# Shaping an antibody Fv against a BrnT family toxin

Target, a bacterial BrnT family toxin: MEFEWDDDKAAANLRKHGVAFEDAVRVFFDPLAIREQDRVVDGEERWQIIGTIGGYTLLLVAHTTTDQNNGKELIRIISARKAEKIERRRYEAS

Starting design: VH: EVQLVESGGGLVQPGGSLRLSCAASGYIFSRYVMNWVRQAPGKGLEWMGWIVSGNGKTIYADSVKGRFTFSLDTSKSTAYLQMNSLRAEDTAVYYCARQHSADSIDYWGQGTLVTVSS VL: DIQMTQSPSSLSASVGDRVTITCKASQNIFSILAWYQQKPGKAPKALIYSASSLESGVPYRFSGSGSGTDFTLTISSLQPEDFATYYCQQYYGFTLTFGQGTKVEIK

The starting Fv sits on a target helix bearing E22, R26 and F29, mainly through VL, and on the following D30–L32 loop through VH. The target's T52–Y56 strand and loop and its Y91–S94 end lie nearby.

All structures and binding outcomes here are computed predictions, not measurements. Numbering runs sequentially along each chain, and binder residues are marked VH or VL. Each candidate is built from, and compared with, the best design so far.

## VH A102P, VL F30L/I32F

What do a CDR-H3 proline and swapped CDR-L1 hydrophobes do?

Prediction: The candidate scores below the starting design. VH P102 keeps the backbone hydrogen bond to target R26 and reaches T52 and I53. VL L30 and F32 meet target V25, while contacts with E22 and from VH V33 to P31 disappear. Broader contact does not ensure a better fit.

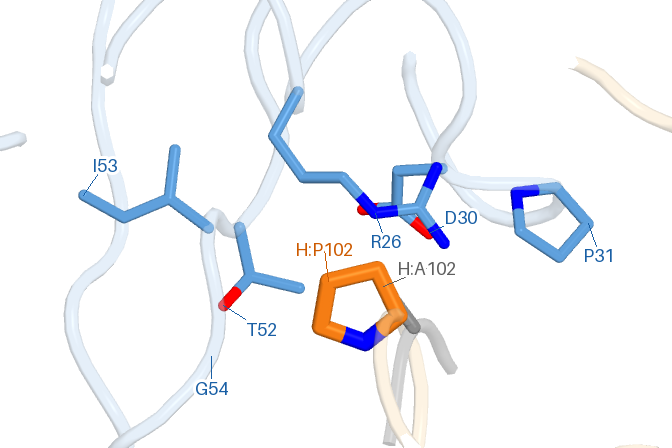
VH A102P near target R26, D30, T52 and I53, with old side chains gray, new ones orange and the target blue. Only one of the repeated predictions is pictured each time, with dashes for its possible hydrogen bonds; a bond that most other predictions lack is treated as absent in the text.

## VH R31N/A102L/D103P

What follows from removing two charges and enlarging VH 102?

Prediction: This is a far poorer predicted binder. The model cannot place it reliably. Leucine may crowd the spot where VH A102 bonds to target R26, or proline may distort CDR-H3.

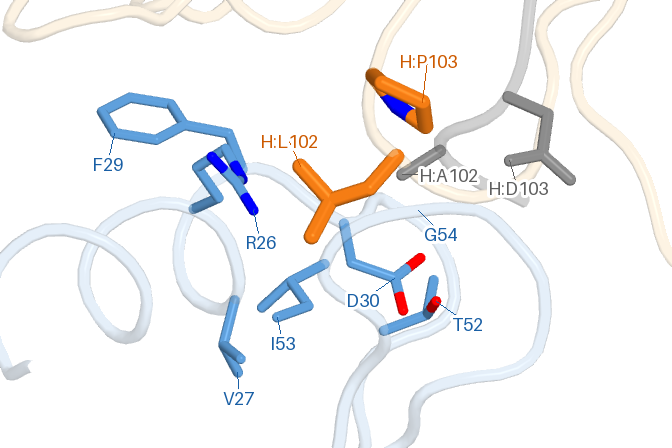
VH A102L/D103P near target R26, D30 and G54.

## VL F30L/F94M

How do aliphatic side chains compare with two phenylalanines?

Prediction: A stronger binder is expected, and both changes are kept. VL L30 only grazes target E22, which phenylalanine lay against, while flexible M94 preserves the contact with F29. VL Y92 gains a backbone hydrogen bond to target R26, possibly explaining the gain.

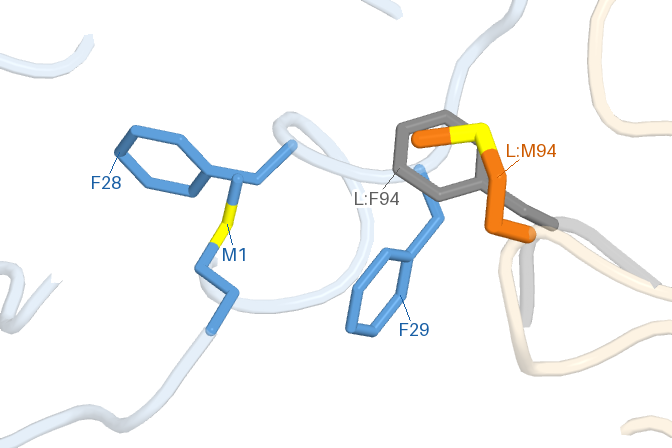
VL F94M beside target F29.

## VH D103N, VL M94I

What about an amide for an acid, with a branched hydrophobe?

Prediction: The candidate scores far below the best design so far. VH N103 retains the hydrogen bond to target G55's backbone and adds contact with G54, but VL I94 nearly loses F29. Either the missing charge or isoleucine's shorter reach could be responsible.

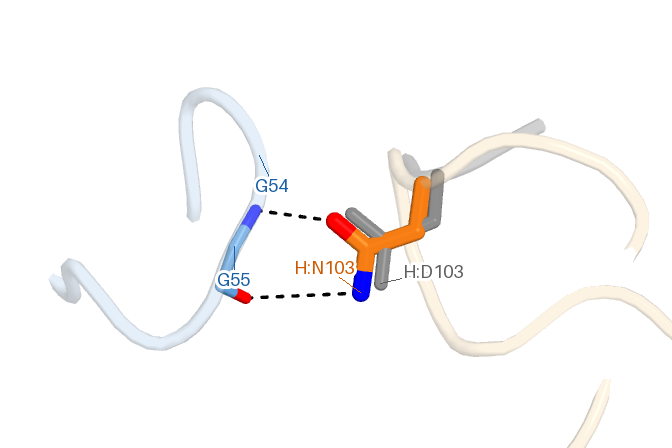
VH D103N beside target G54 and G55.

## VH V52Y/D103Q, VL Y92P

How does altering three separate contact points play out?

Prediction: Much weaker binding is expected, with no dependable placement. VH V52 had rested on target P31 and L32, VH D103 had bonded to G55, and VL Y92 had engaged R26 and F29. Any of these changes could disturb the fit.

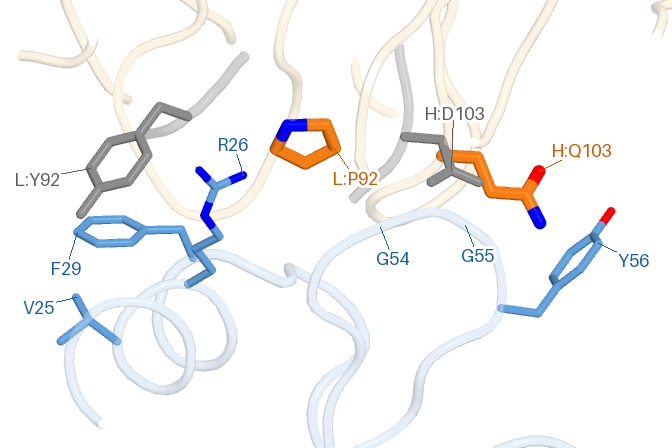
VL Y92P and VH D103Q near target R26, F29 and G55.

## VH S30R, VL I32Y

What do larger polar residues do in CDR-H1 and CDR-L1?

Prediction: They make a better predicted binder and are carried forward. VL Y32 keeps isoleucine's contact with target R26, then also touches I53 and hydrogen-bonds to its backbone, plausibly helped by combining a ring with a hydroxyl. VH R30 brushes target E92–S94, where serine had no steady contact.

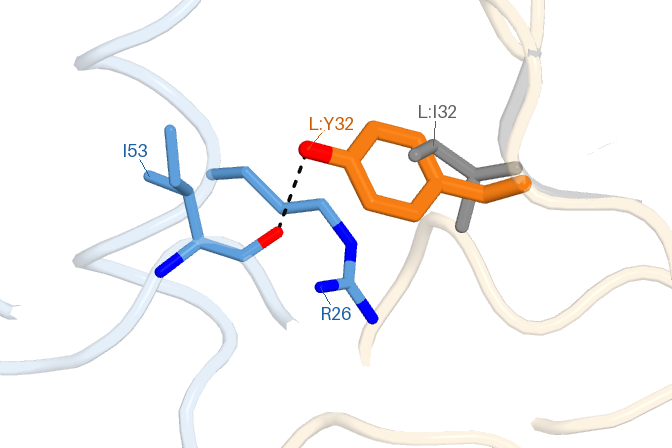
VL I32Y beside target R26 and I53.

## VH V33P/D103E, VL Y92K

How do a proline, a longer acid and a lysine fare?

Prediction: The candidate falls far below the best design so far, and its position is unresolved. VH V33 had touched target P31, and VH D103 had bonded to G55. VL K92 might also be repelled by target R26.

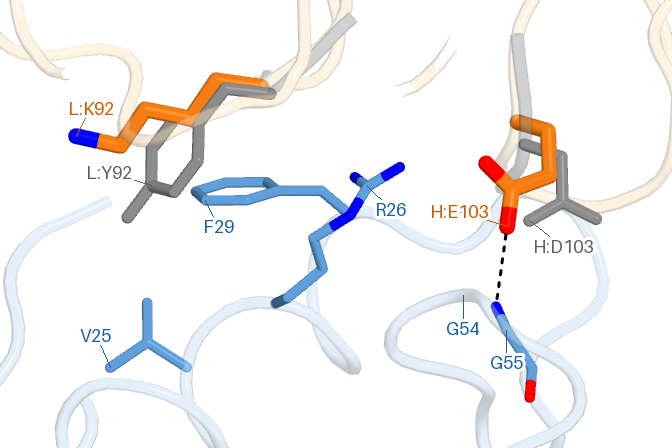
VH D103E and VL Y92K near target R26, F29 and G55.

## VH A102G, VL S31K

What happens on removing a methyl group and adding a lysine?

Prediction: It scores about level, and neither change is adopted here. VH G102 loses contact with target D30 but keeps the R26 hydrogen bond, which needs only its backbone. VL 31 has no steady contact either way.

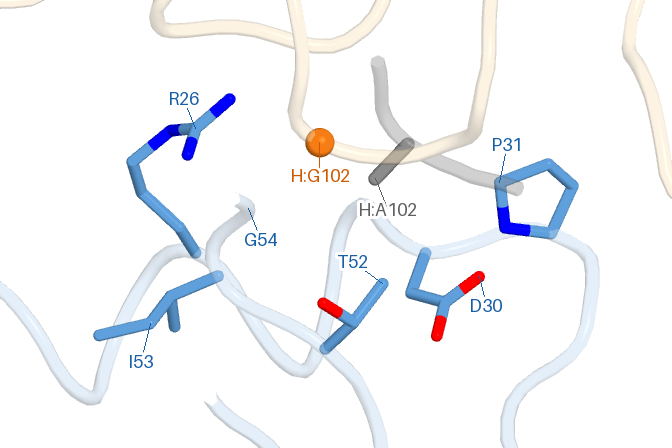
VH A102G near target R26 and D30.

## VH H100Y/S101P, VL S31K

What if that lysine accompanies tyrosine and proline in CDR-H3?

Prediction: This scores above the best design so far, and all three changes stay. VH P101 touches target L32 as serine did, Y100 newly skims T52, Y56 and Y91, and VL K31 remains clear of the target. VH R30 gains hydrogen bonds to the backbone of target E92 and S94, while VH R31 shifts its bond from E92 to Y91. Proline may stiffen the loop in a helpful shape.

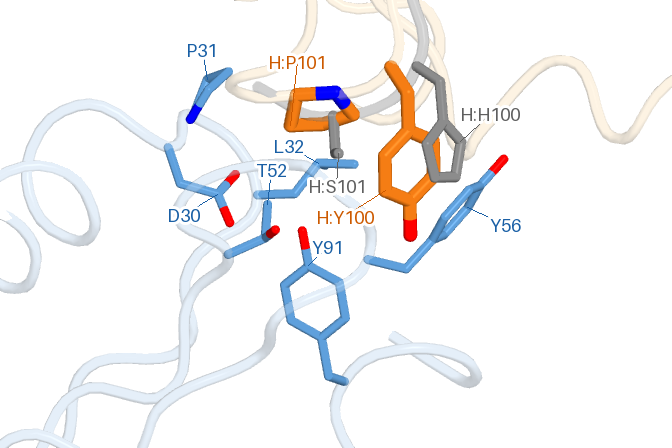
VH S101P/H100Y near target L32, T52, Y56 and Y91.

## VH G56S, VL M94F

What comes of a CDR-H2 serine and restoring VL phenylalanine?

Prediction: Expected binding is essentially unchanged, so neither is kept. VH 56 makes no steady contact before or after. VL F94 holds target F29 and adds M1, without evident benefit.

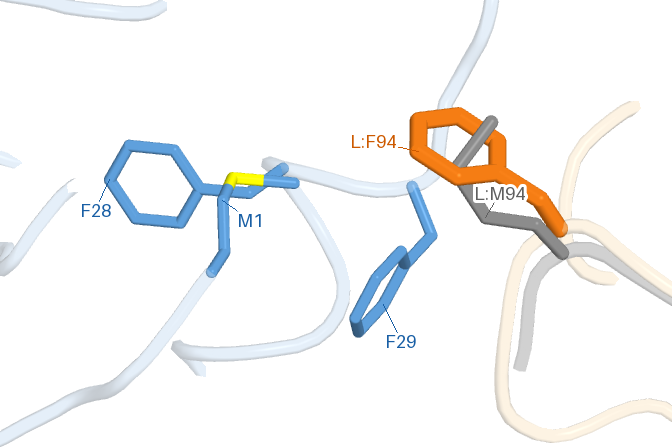
VL M94F beside target M1 and F29.

## VH A102G, VL M94F

And if that phenylalanine is paired with glycine?

Prediction: The two designs score alike, and the earlier one stays. VH G102 gives up target T52 and I53 but still bonds to R26, suggesting that the backbone matters more than the methyl. VL F94 again meets target M1 and F29.

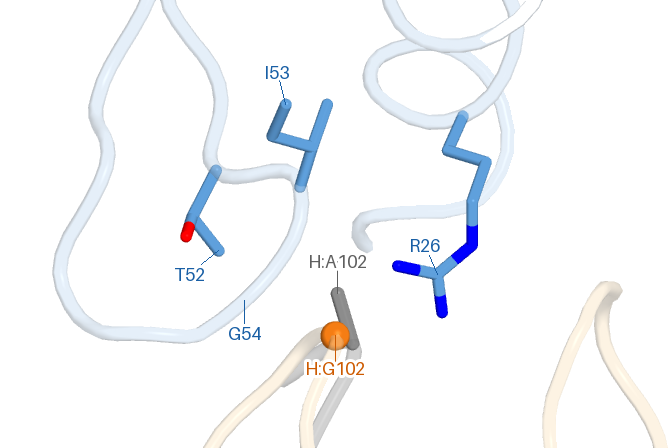
VH A102G near target R26, T52 and I53.

## VH D103W, VL Y92E/M94W

How do two tryptophans and a glutamate suit the site?

Prediction: They give a much poorer predicted binder. VH W103 lies against target I53 and G54 but loses the G55 hydrogen bond. VL E92 keeps its backbone bond to target R26 without tyrosine's ring contacts, and W94 spreads from F29 to P31. VH P101 leaves target L32, so the bulk may displace the Fv.

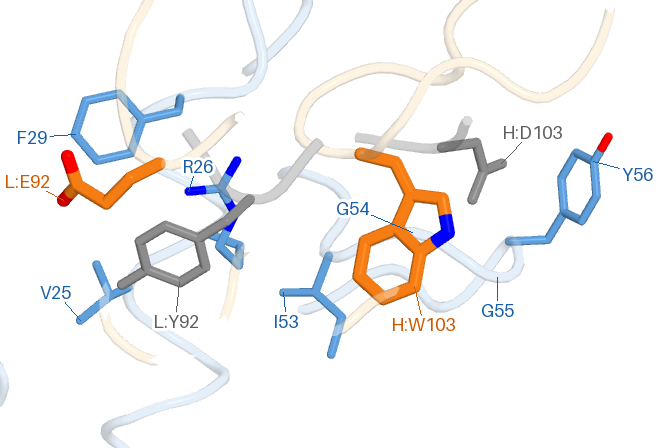
VH D103W and VL Y92E near target R26, F29, I53 and G55.

## VL E55Q/M94F

Does neutralizing a CDR-L2 acid alongside the phenylalanine matter?

Prediction: The candidate is comparable in predicted binding and is set aside. VL 55 has no steady contact in either form. VL F94 adds target M1, while Y92 slips off F29.

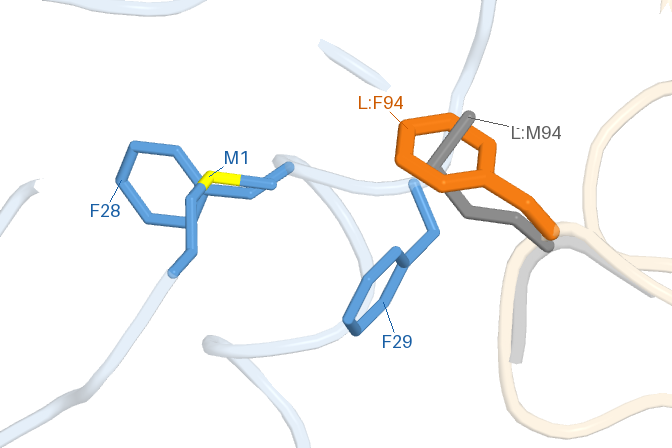
VL M94F near target M1, F28 and F29.

## VH R30G, VL Y92T/G93S

What is the effect of trimming arginine and tyrosine while adding serine?

Prediction: A weaker binder is expected. VH G30 loses the hydrogen bonds to target E92 and S94, a plausible cost. VL T92 keeps only its backbone bond to target R26, while S93 moves closer to F29.

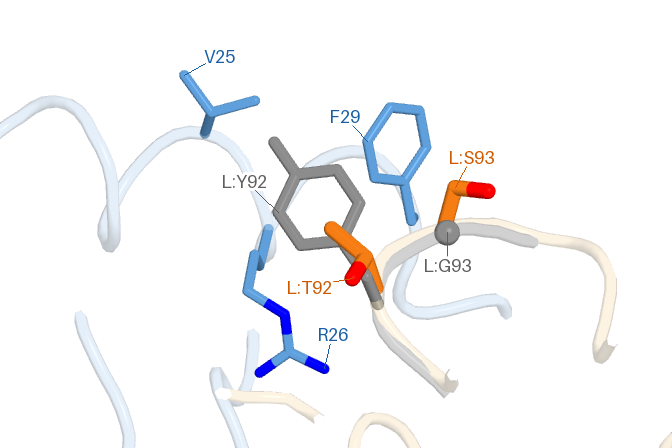
VL Y92T/G93S near target R26 and F29.

## VH V52M/P101Q, VL G93Y

What do three larger side chains bring?

Prediction: The result scores below the best design so far. VH M52 retains target P31 and L32, VH Q101 adds T52, and VL Y93 settles against F29. However, VH R30 and R31 lose their hydrogen bonds to the target's end, which may outweigh the additions.

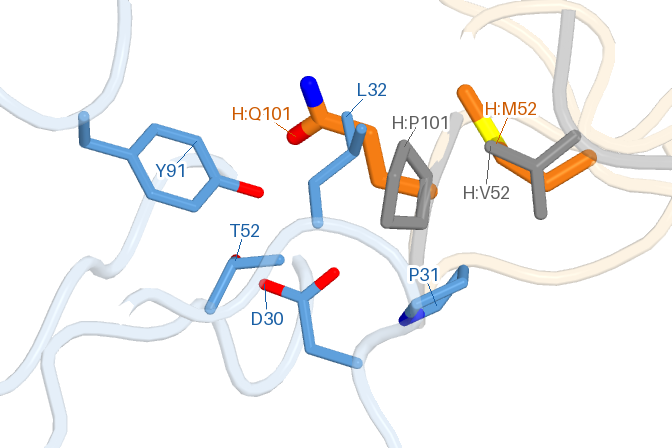
VH P101Q/V52M near target P31, L32 and T52.

## VH P101R, VL L30Y/Y32R

How are two arginines and a tyrosine received?

Prediction: Binding is expected to be far weaker, and no reliable arrangement emerges. VH P101 had touched target L32, VL L30 had met E22, and VL Y32 had bonded to D23 while resting on R26. Charge repulsion between VL R32 and target R26 is one possibility.

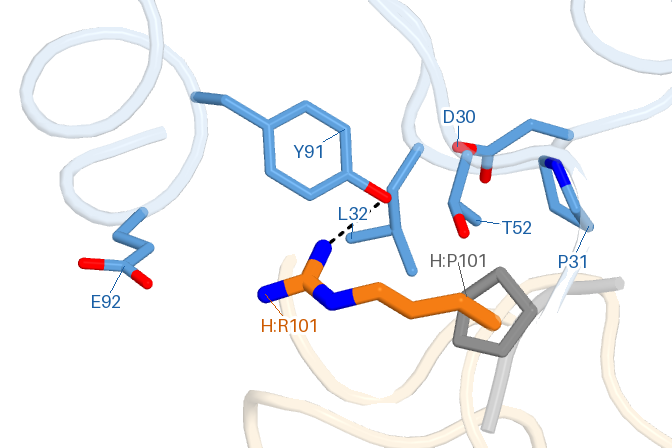
VH P101R near target D30, P31 and L32.

## VL Y92N/G93R/M94F

What does rewriting three neighboring CDR-L3 residues do?

Prediction: It scores about the same and is not adopted. VL N92 loses the ring contacts but keeps the backbone bond to target R26, while R93 and F94 cover F29. Tyrosine therefore appears replaceable in this setting.

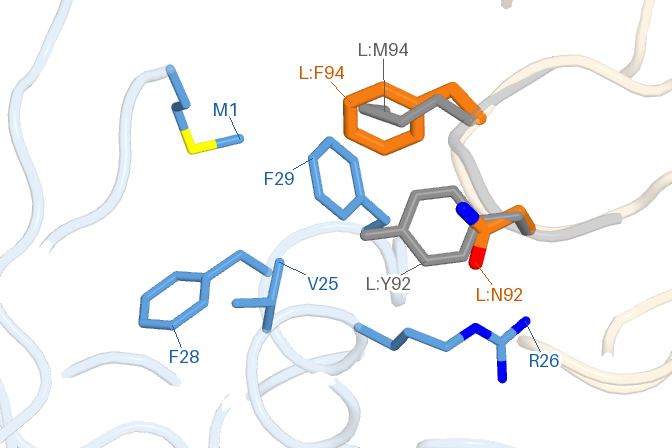
VL Y92N/M94F near target R26 and F29.

## The resulting design

The overall best carries VH S30R/H100Y/S101P and VL F30L/S31K/I32Y/F94M. It is a far better predicted binder than the start, with a confidently modelled interface.

Final design: VH: EVQLVESGGGLVQPGGSLRLSCAASGYIFRRYVMNWVRQAPGKGLEWMGWIVSGNGKTIYADSVKGRFTFSLDTSKSTAYLQMNSLRAEDTAVYYCARQYPADSIDYWGQGTLVTVSS VL: DIQMTQSPSSLSASVGDRVTITCKASQNILKYLAWYQQKPGKAPKALIYSASSLESGVPYRFSGSGSGTDFTLTISSLQPEDFATYYCQQYYGMTLTFGQGTKVEIK

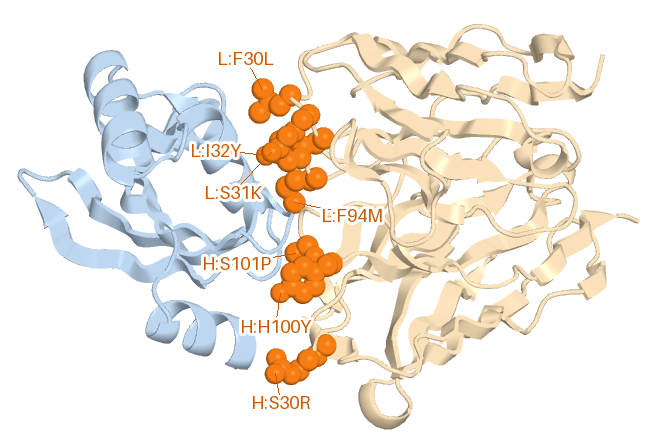
The final complex, with the target pale blue, the binder pale orange and changed side chains as orange spheres.

## What this target wants

The predictions favor surrounding target R26 with backbone hydrogen bonds from VH 102, VL 91 and VL 92, with alanine or glycine at VH 102. Tyrosine at VL 32 adds a ring against R26 and a bond to D23. Target F29 suits methionine or phenylalanine at VL 94, while P31 and L32 suit the nonpolar surfaces of VH W50, V52 and P101. Arginines at VH 30 and 31 supply hydrogen bonds to the target's Y91–S94 backbone.

The predictions also favor keeping VH D103 beside target G54 and G55: every candidate replacing it scores far lower, though each carries other changes too. With the same caveat, avoid larger residues at VH 52 and 102, long polar replacements for VH P101, and positive charge at VL 32 or 92. Extra hydrophobic contact seems a poor trade when established hydrogen bonds are lost.